The target is the RusA family crossover junction endodeoxyribonuclease from Chlorobium phaeovibrioides.

Target sequence: MHYEFLIPGTPQALKRHRTYRFGNKNINVDPSSAAKENFLLQALEHRPPEPLREALAVTLQFCFARPKSHFRGKSSTRLKADAPHWHTGRPDVDNLQKFIMDSLNGTFWHDDSCIASIKAEKIYHAVPGIHIRIEAASDPSVSSNRTEP

Starting binder, a 75-residue minibinder and the first template: GEEEILREAFQSALYRLLKTLSNMDEFMRKVEEFLDEVGLTDPKKRAKLKKEARKRFERLLRYREEREERRRESQ

A model of the two together, with the target as the first chain:
Amino acid sequence: MHYEFLIPGTPQALKRHRTYRFGNKNINVDPSSAAKENFLLQALEHRPPEPLREALAVTLQFCFARPKSHFRGKSSTRLKADAPHWHTGRPDVDNLQKFIMDSLNGTFWHDDSCIASIKAEKIYHAVPGIHIRIEAASDPSVSSNRTEP
Amino acid sequence: GEEEILREAFQSALYRLLKTLSNMDEFMRKVEEFLDEVGLTDPKKRAKLKKEARKRFERLLRYREEREERRRESQ
């Protein structure tokens, strides 16, 4: 099992939930919900027929557009020699990861608990977007080359 | 104001329902429950929000249907 796709657009981080009072009831509100809906609509064409239930390995790469300062002079294609590869500003990678997990939970996998491993990176790229790879987690107990210390 | 807060709460609830439900009747029942929960009684405002919710769910169902047809054609 293997899913790999790109969702274009600047990566969004999950915002903190807020609670509002309506009469005698407290309603918990997710201010990221509009962004998550837009993301989900773009992701739906890649959705598995049923939410995945097996152990999953997920790889996320958050691609941010390069600022003008990364380019030589007024060029939009020629990078400075010291232009960074890694994005080390805000948003934080953990909040970007949470946005994806919240967006795909229940639709791509039945529950986040299925994710046995997850790798997330922030990088600069010519085109902003989120690369997502979902695979069955490897079971080391089936490898005949496995050795115990 | 109150209208802005209601709007944000509606968007948040709608997203959860759009994501998890595949049946229009169940979806609309849950929308009604939300409107009751927040104490919205104005029939005109309720009708407007319900119409919006139905339209967005129909769009989502259409996206699912169109994606399914494209997958079949590419096989």

Every structure and outcome here is a model's prediction, untested by experiment.

## Mutant 1: positions 5, 12 and 18

Problem: On the binder's first helix, Ile5 rests against target Tyr20 and Phe22, Leu18 meets target Glu37, and Ser12 sits against target Val29 and Asp30, hydrogen bonding with Asp30 and Ser33. Does Ile5Trp/Ser12Thr/Leu18Tyr increase predicted binding, decrease it or leave it unchanged?

Solution: It decreases sharply, and no reliable complex emerges. Each side chain grows, so crowding is plausible, but no single mutation can be blamed.

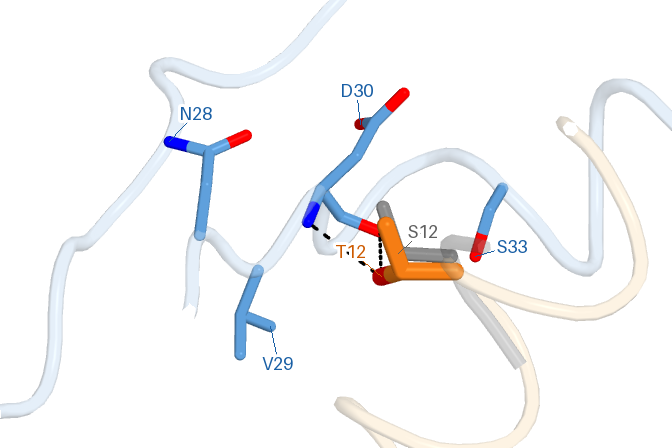
Ser12Thr near target Val29, Asp30 and Ser33, with the old side chain gray, the new one orange and target residues blue. Here and below, any dashes link polar atoms that lie close in one sampled model; only those that persist from model to model count as bonds in the text.

## Mutant 2: positions 12, 18 and 38

Problem: Binder Ser12 bonds to the target backbone, Leu18 touches target Glu37, and Val38, on the second helix, meets target Phe22. Does Ser12Asn/Leu18Asp/Val38Tyr compromise predicted binding?

Solution: Yes, severely, leaving no trustworthy pose. Asp18 would put a negative charge beside target Glu37, though the bulkier Asn12 or Tyr38 could matter as much.

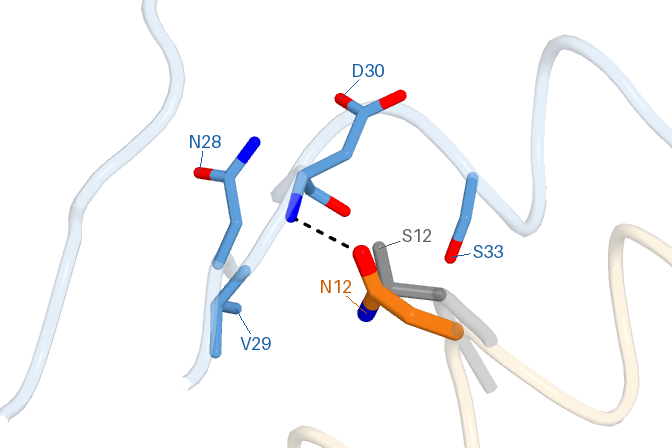
Ser12Asn beside target Val29, Asp30 and Ser33.

## Mutant 3: positions 6, 9 and 15

Problem: Binder Leu6 grazes target Phe22, Ala9 sits against that ring, and Tyr15 lies along the target helix at Ser33, Lys36 and Glu37. How would you characterise the predicted effect of Leu6Ile/Ala9Asp/Tyr15Glu?

Solution: Very unfavourable: the model cannot place the binder with confidence. Asp9 would press a charge against an aromatic face, and Glu15 trades a broad ring for an acid near target Glu37. Either could be costly.

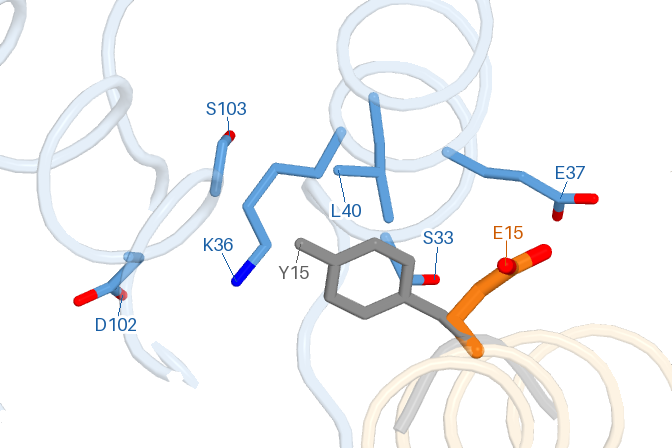
Tyr15Glu laid onto the template's pose, near target Ser33, Lys36 and Glu37.

## Mutant 4: positions 12, 37 and 38

Problem: Binder Ser12 nestles by target Val29 and Asp30. On the second helix, binder Glu37 lies against target Lys25 and Ile27, and Val38 against target Phe22. Does predicted binding survive Ser12Lys/Glu37Val/Val38Leu intact?

Solution: No, it weakens drastically, with no dependable pose. Lysine may be too long for serine's niche, but the second-helix mutations cloud that reading.

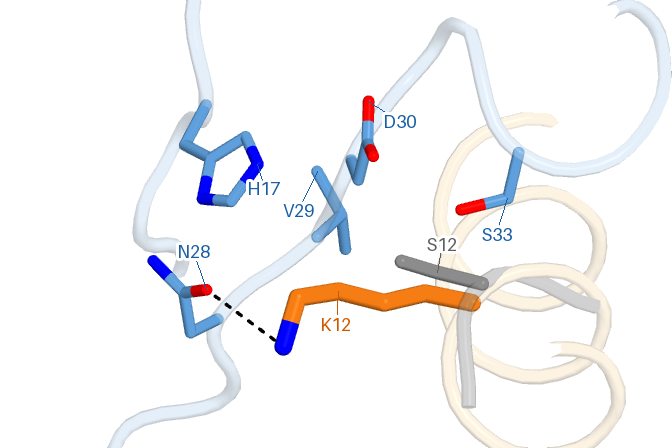
Ser12Lys with target His17, Val29, Asp30 and Ser33.

## Mutant 5: positions 6 and 12

Problem: Binder Leu6 only brushes target Phe22, while Ser12 hydrogen bonds to the backbone of target Asp30. What does Leu6Trp/Ser12Leu do to predicted affinity?

Solution: It lowers it greatly, and no convincing complex forms. Leucine has no hydroxyl to make that bond, and tryptophan adds bulk. Every Ser12 replacement so far has fared badly, though always alongside other mutations.

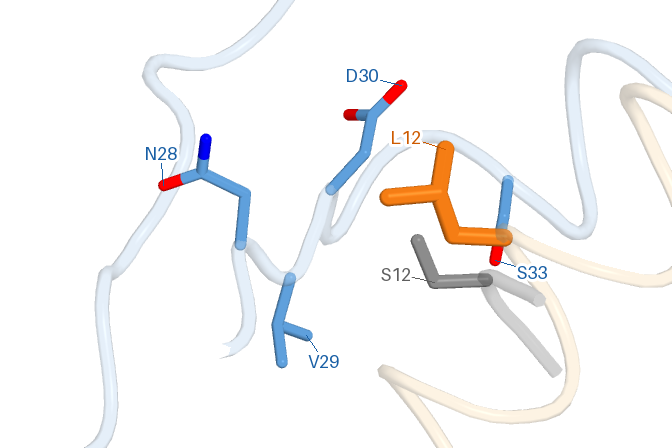
Ser12Leu next to target Val29, Asp30 and Ser33.

## Mutant 6: positions 15 and 60

Problem: Binder Tyr15 covers target Ser33, Lys36 and Glu37. Leu60, on the third helix, just reaches target Leu41 and Leu44. Is predicted binding increased, decreased or unchanged by Tyr15Phe/Leu60Phe?

Solution: Decreased. Phe60 settles against target Leu40, Leu41 and Leu44, but Phe15 no longer meets Ser33. Binder Gln11 also loses target Ala34 and Glu37, and binder Lys19 loses its bond to the target's Ser103 backbone. These losses may outweigh the added hydrophobic contact, though the two mutations cannot be separated.

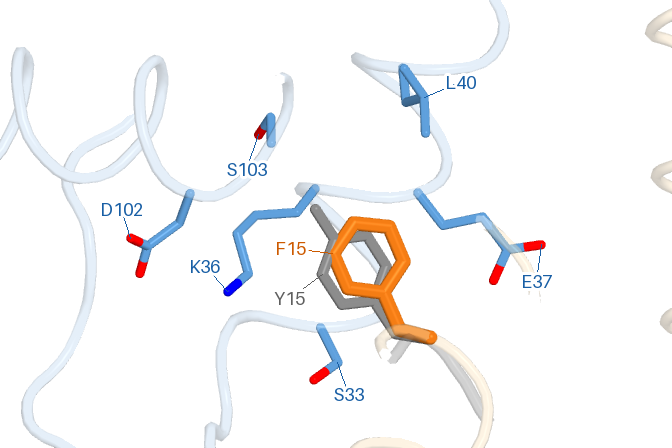
Tyr15Phe near target Ser33, Lys36, Glu37 and Leu40.

## Mutant 7: position 70

Problem: Late in the binder's third helix, Arg70 forms a salt bridge with target Glu45. Does Arg70Tyr compromise predicted binding?

Solution: No, it roughly matches the template, which stays. Tyr70 makes no lasting contact with the target. The salt bridge seems dispensable, perhaps because water competes well for charges at the edge of an interface.

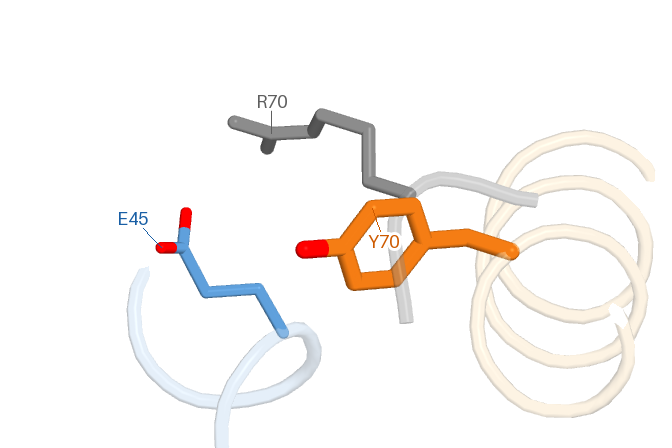
Arg70Tyr with target Glu45.

## Mutant 8: positions 6, 34 and 37

Problem: Binder Leu6 and Phe34 skim target Phe22 and Ile27 respectively, and binder Glu37 leans on target Lys25 and Ile27. Characterise the predicted effect of Leu6Gln/Phe34Ile/Glu37Asp.

Solution: Strongly unfavourable, with no credible docking. The modest original contacts do not explain so large a drop. Replacing Leu6 and Phe34 might disturb how the binder's own helices fit together.

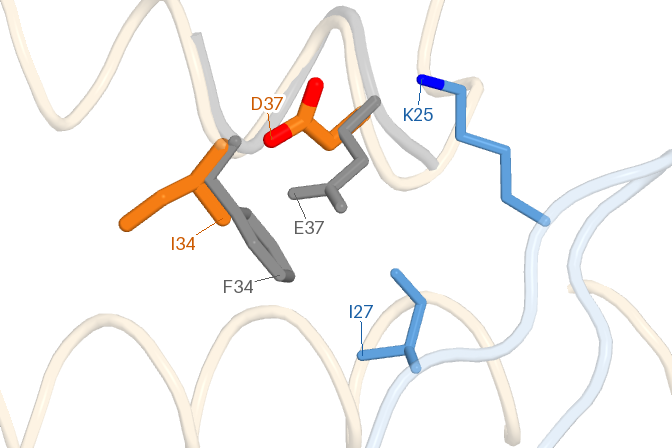
Glu37Asp and Phe34Ile laid onto the template's pose, beside target Lys25 and Ile27.

## Mutant 9: positions 8, 12 and 67

Problem: Binder Glu8 hydrogen bonds to target Tyr20 and touches Val29, Ser12 bonds to the target's Asp30 backbone, and Arg67 pairs with target Glu45. Does modelled binding come through Glu8Asp/Ser12Met/Arg67Thr intact?

Solution: No, it falls steeply, and the binder's placement becomes uncertain. Asp8 may be too short for its bond, Met12 lacks a hydroxyl, and Thr67 cannot form a salt bridge. Any of these could contribute.

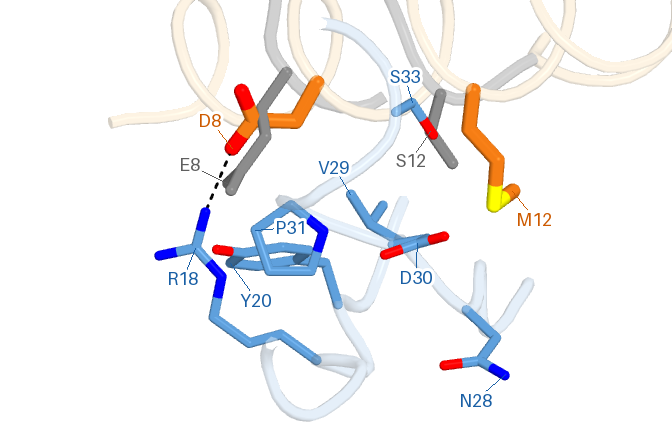
Ser12Met and Glu8Asp among target Tyr20, Val29, Asp30 and Ser33.

## Mutant 10: position 9

Problem: The methyl group of binder Ala9 rests against Phe22 on a target strand. How does Ala9Val affect predicted affinity?

Solution: It lowers it a great deal. Val9 touches more of the target, reaching Tyr20, Phe22, Ile27 and Val29, while the distant bridge from binder Arg70 is lost. Since that bridge seemed dispensable, the likelier cause is a branched side chain wedged into a space sized for alanine. More contact need not mean a better fit.

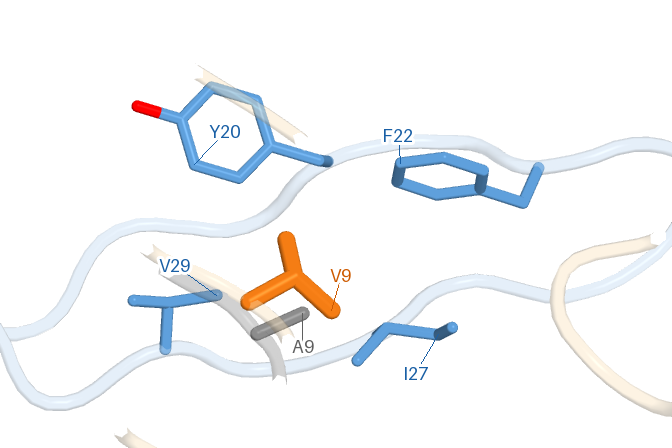
Ala9Val amid target Tyr20, Phe22, Ile27 and Val29.

## Mutant 11: position 8

Problem: Binder Glu8 accepts a hydrogen bond from target Tyr20 and lies against Val29. Classify predicted binding after Glu8Arg as increased, decreased or unchanged.

Solution: Decreased. Arg8 still bonds to Tyr20 and lies against both target residues, but its neighbours shift. Binder Ala9 moves from target Phe22 to Ile27, and binder Glu37 leaves Ile27, while Glu2 picks up Phe22. The longer, oppositely charged side chain may unsettle the fit against these strands.

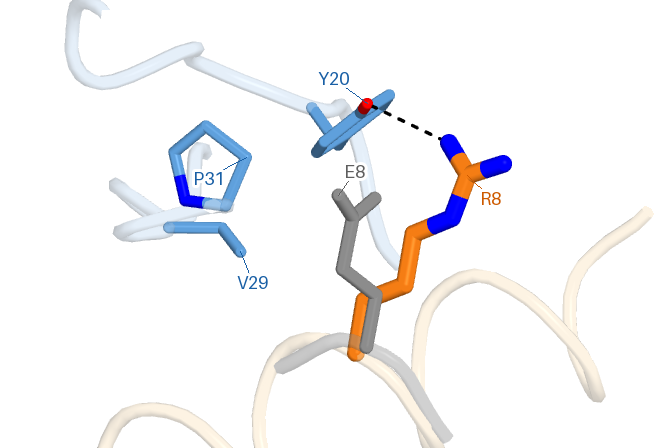
Glu8Arg by target Tyr20, Val29 and Pro31.

## Mutant 12: position 63

Problem: Binder Tyr63, on the third helix, rests against Leu41 on a target helix. Does Tyr63Leu compromise predicted binding?

Solution: No, it's an improvement, and this mutant becomes the template. Leu63 meets target Leu44, binder Glu8 lies closer against target Tyr20, and the Arg70 salt bridge disappears. A compact aliphatic side chain probably fits this leucine-rich surface better than a large ring with a polar tip.

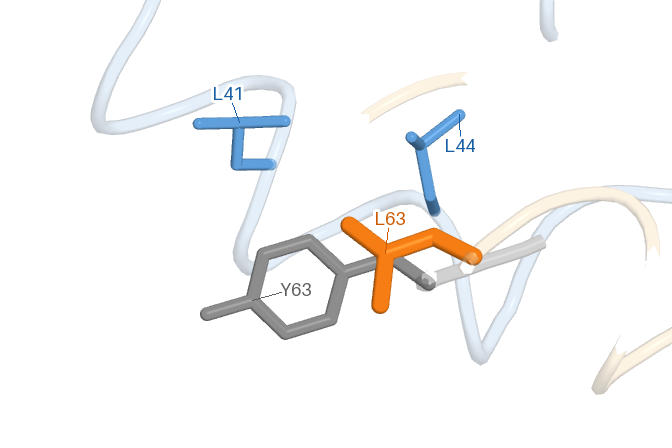
Tyr63Leu facing target Leu41 and Leu44.

## Mutant 13: positions 5 and 14

Problem: Binder Ile5 contacts target Tyr20 and Phe22, while Leu14 has no persistent target partner. How would you describe the predicted effect of Ile5Gln/Leu14Val?

Solution: Favourable: binding improves, and both mutations join the template. Gln5 keeps only Tyr20, Val14 stays clear of the target, and binder Val38 gains target Ile27. The contacts do not clearly explain the gain, and either mutation could be responsible.

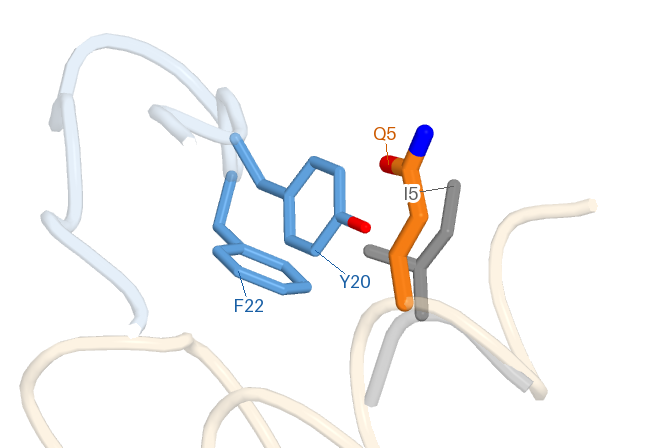
Ile5Gln beside target Tyr20 and Phe22.

## Mutant 14: positions 11, 15 and 60

Problem: Binder Gln11 touches target Ala34 and hydrogen bonds to target Glu37. Tyr15 spans target Ser33, Lys36 and Glu37, and Leu60 skims target Leu40, Leu41 and Leu44. Does predicted binding survive Gln11Asn/Tyr15Phe/Leu60Tyr intact?

Solution: Yes, and it improves, so all three enter the template. Asn11 only grazes target Ser33 and Ala34, and binder Ser12 eases away from target Asp30. However, Phe15 trades Ser33 for Leu40, and Tyr60 lies against the whole leucine patch. Better coverage of that patch may be the reason. Mutant 6 also had Phe15 and a ring at 60, yet fared worse, so the particular ring or the surrounding mutations probably matter.

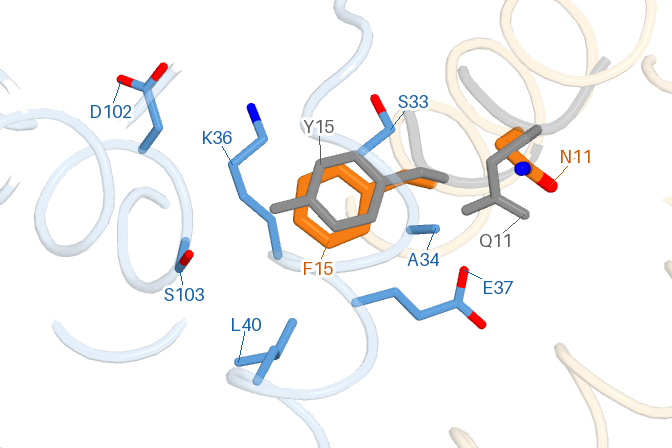
Tyr15Phe and Gln11Asn near target Ser33, Ala34, Lys36, Glu37 and Leu40.

## Mutant 15: positions 37 and 68

Problem: Binder Glu37 lies against target Lys25 and Ile27, and binder Glu68 forms a salt bridge with Arg47 in a target loop. What does Glu37Arg/Glu68Phe do to predicted affinity?

Solution: Nothing meaningful, and the template is kept. Arg37 retains Ile27 but leaves the like-charged Lys25, while Phe68 lies against target Arg47 and Pro49. The ring's contact may make up for the lost ion pair, or the two mutations may offset each other.

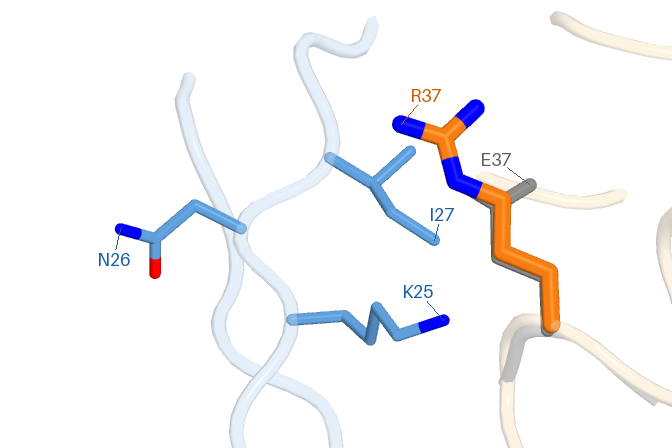
Binder Glu37Arg with target Lys25, Asn26 and Ile27.

## Mutant 16: positions 6 and 67

Problem: Binder Leu6 now sits against target Phe22. Arg67 touches target Glu45 and Arg47 and bonds to the Glu45 backbone. Does Leu6Ala/Arg67Tyr leave predicted binding increased, decreased or unchanged?

Solution: Essentially unchanged, so neither is adopted. Ala6 hardly reaches Phe22, and Tyr67 rests on target Leu44 and Glu45. Binder Arg64 lets go of target Arg47, while binder Arg71 bonds to its backbone. This end of the helix seems able to swap one set of contacts for another.

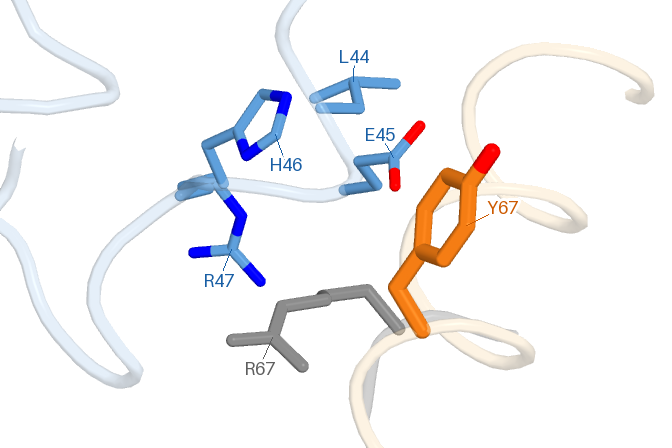
Arg67Tyr alongside target Leu44, Glu45, His46 and Arg47.

## Mutant 17: positions 5 and 70

Problem: Binder Gln5 lies against target Tyr20, and Arg70 is now only in faint contact with target Glu45. Does Gln5Asn/Arg70Asp compromise predicted binding?

Solution: No, it about equals the template, which is retained. Asn5 still meets Tyr20, and Asp70 has no stable target contact. The shorter amide appears sufficient, and position 70 again seems to contribute little.

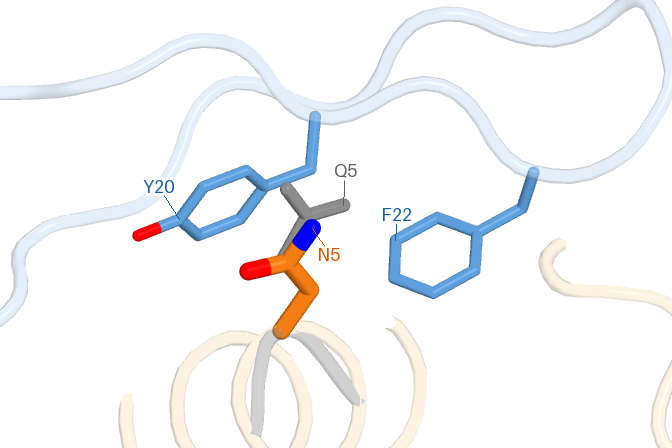
Gln5Asn near target Tyr20 and Phe22.

## The final design

The best design is mutant 14, carrying Ile5Gln/Gln11Asn/Leu14Val/Tyr15Phe/Leu60Tyr/Tyr63Leu. Its interface is modelled with confidence, and it is predicted to bind far better than the starting binder.

Final sequence: GEEEQLREAFNSAVFRLLKTLSNMDEFMRKVEEFLDEVGLTDPKKRAKLKKEARKRFERYLRLREEREERRRESQ

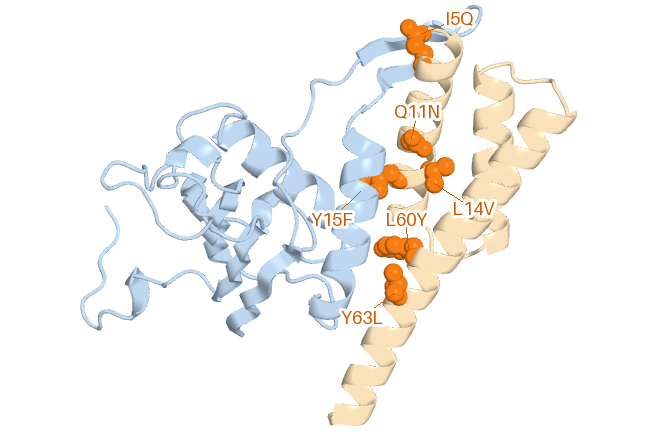
The final complex, with the target pale blue, the binder pale orange and side chains that differ from the start as orange spheres.

## What this target wants

Against the target strands bearing Tyr20, Phe22, Ile27 and Val29, the predictions favour a close fit with little added bulk. Keep binder Ala9 small and Glu8 bonded to Tyr20, avoiding valine at 9 and arginine at 8. Binder Val38 supplies nonpolar contact here, and an amide serves at position 5. Ser12, bonded to the target's Asp30 backbone, is safest left alone, although its replacements were never tried singly.

On the target helix, the predictions favour hydrophobic cover for Leu40, Leu41 and Leu44. Binder Phe15 and Tyr60 provide it as part of a combination, along with Leu63, which ends up against Leu41 and is the one improvement traced to a single mutation. Binder Lys19, bonded to the backbone of target Asp102, Ser103 and Asn105, and binder Arg56, paired with target Glu37, persist from start to finish but were never varied. Acids at binder positions 9, 15 and 18 appeared only in mutants with far weaker predicted binding, so they are best treated with caution.

The rim near target Glu45 and Arg47 looks more forgiving. Substitutions at binder positions 67, 68 and 70 can leave predicted binding steady, so the models give more reason to protect the snug first-helix contacts and the leucine patch than these outer salt bridges.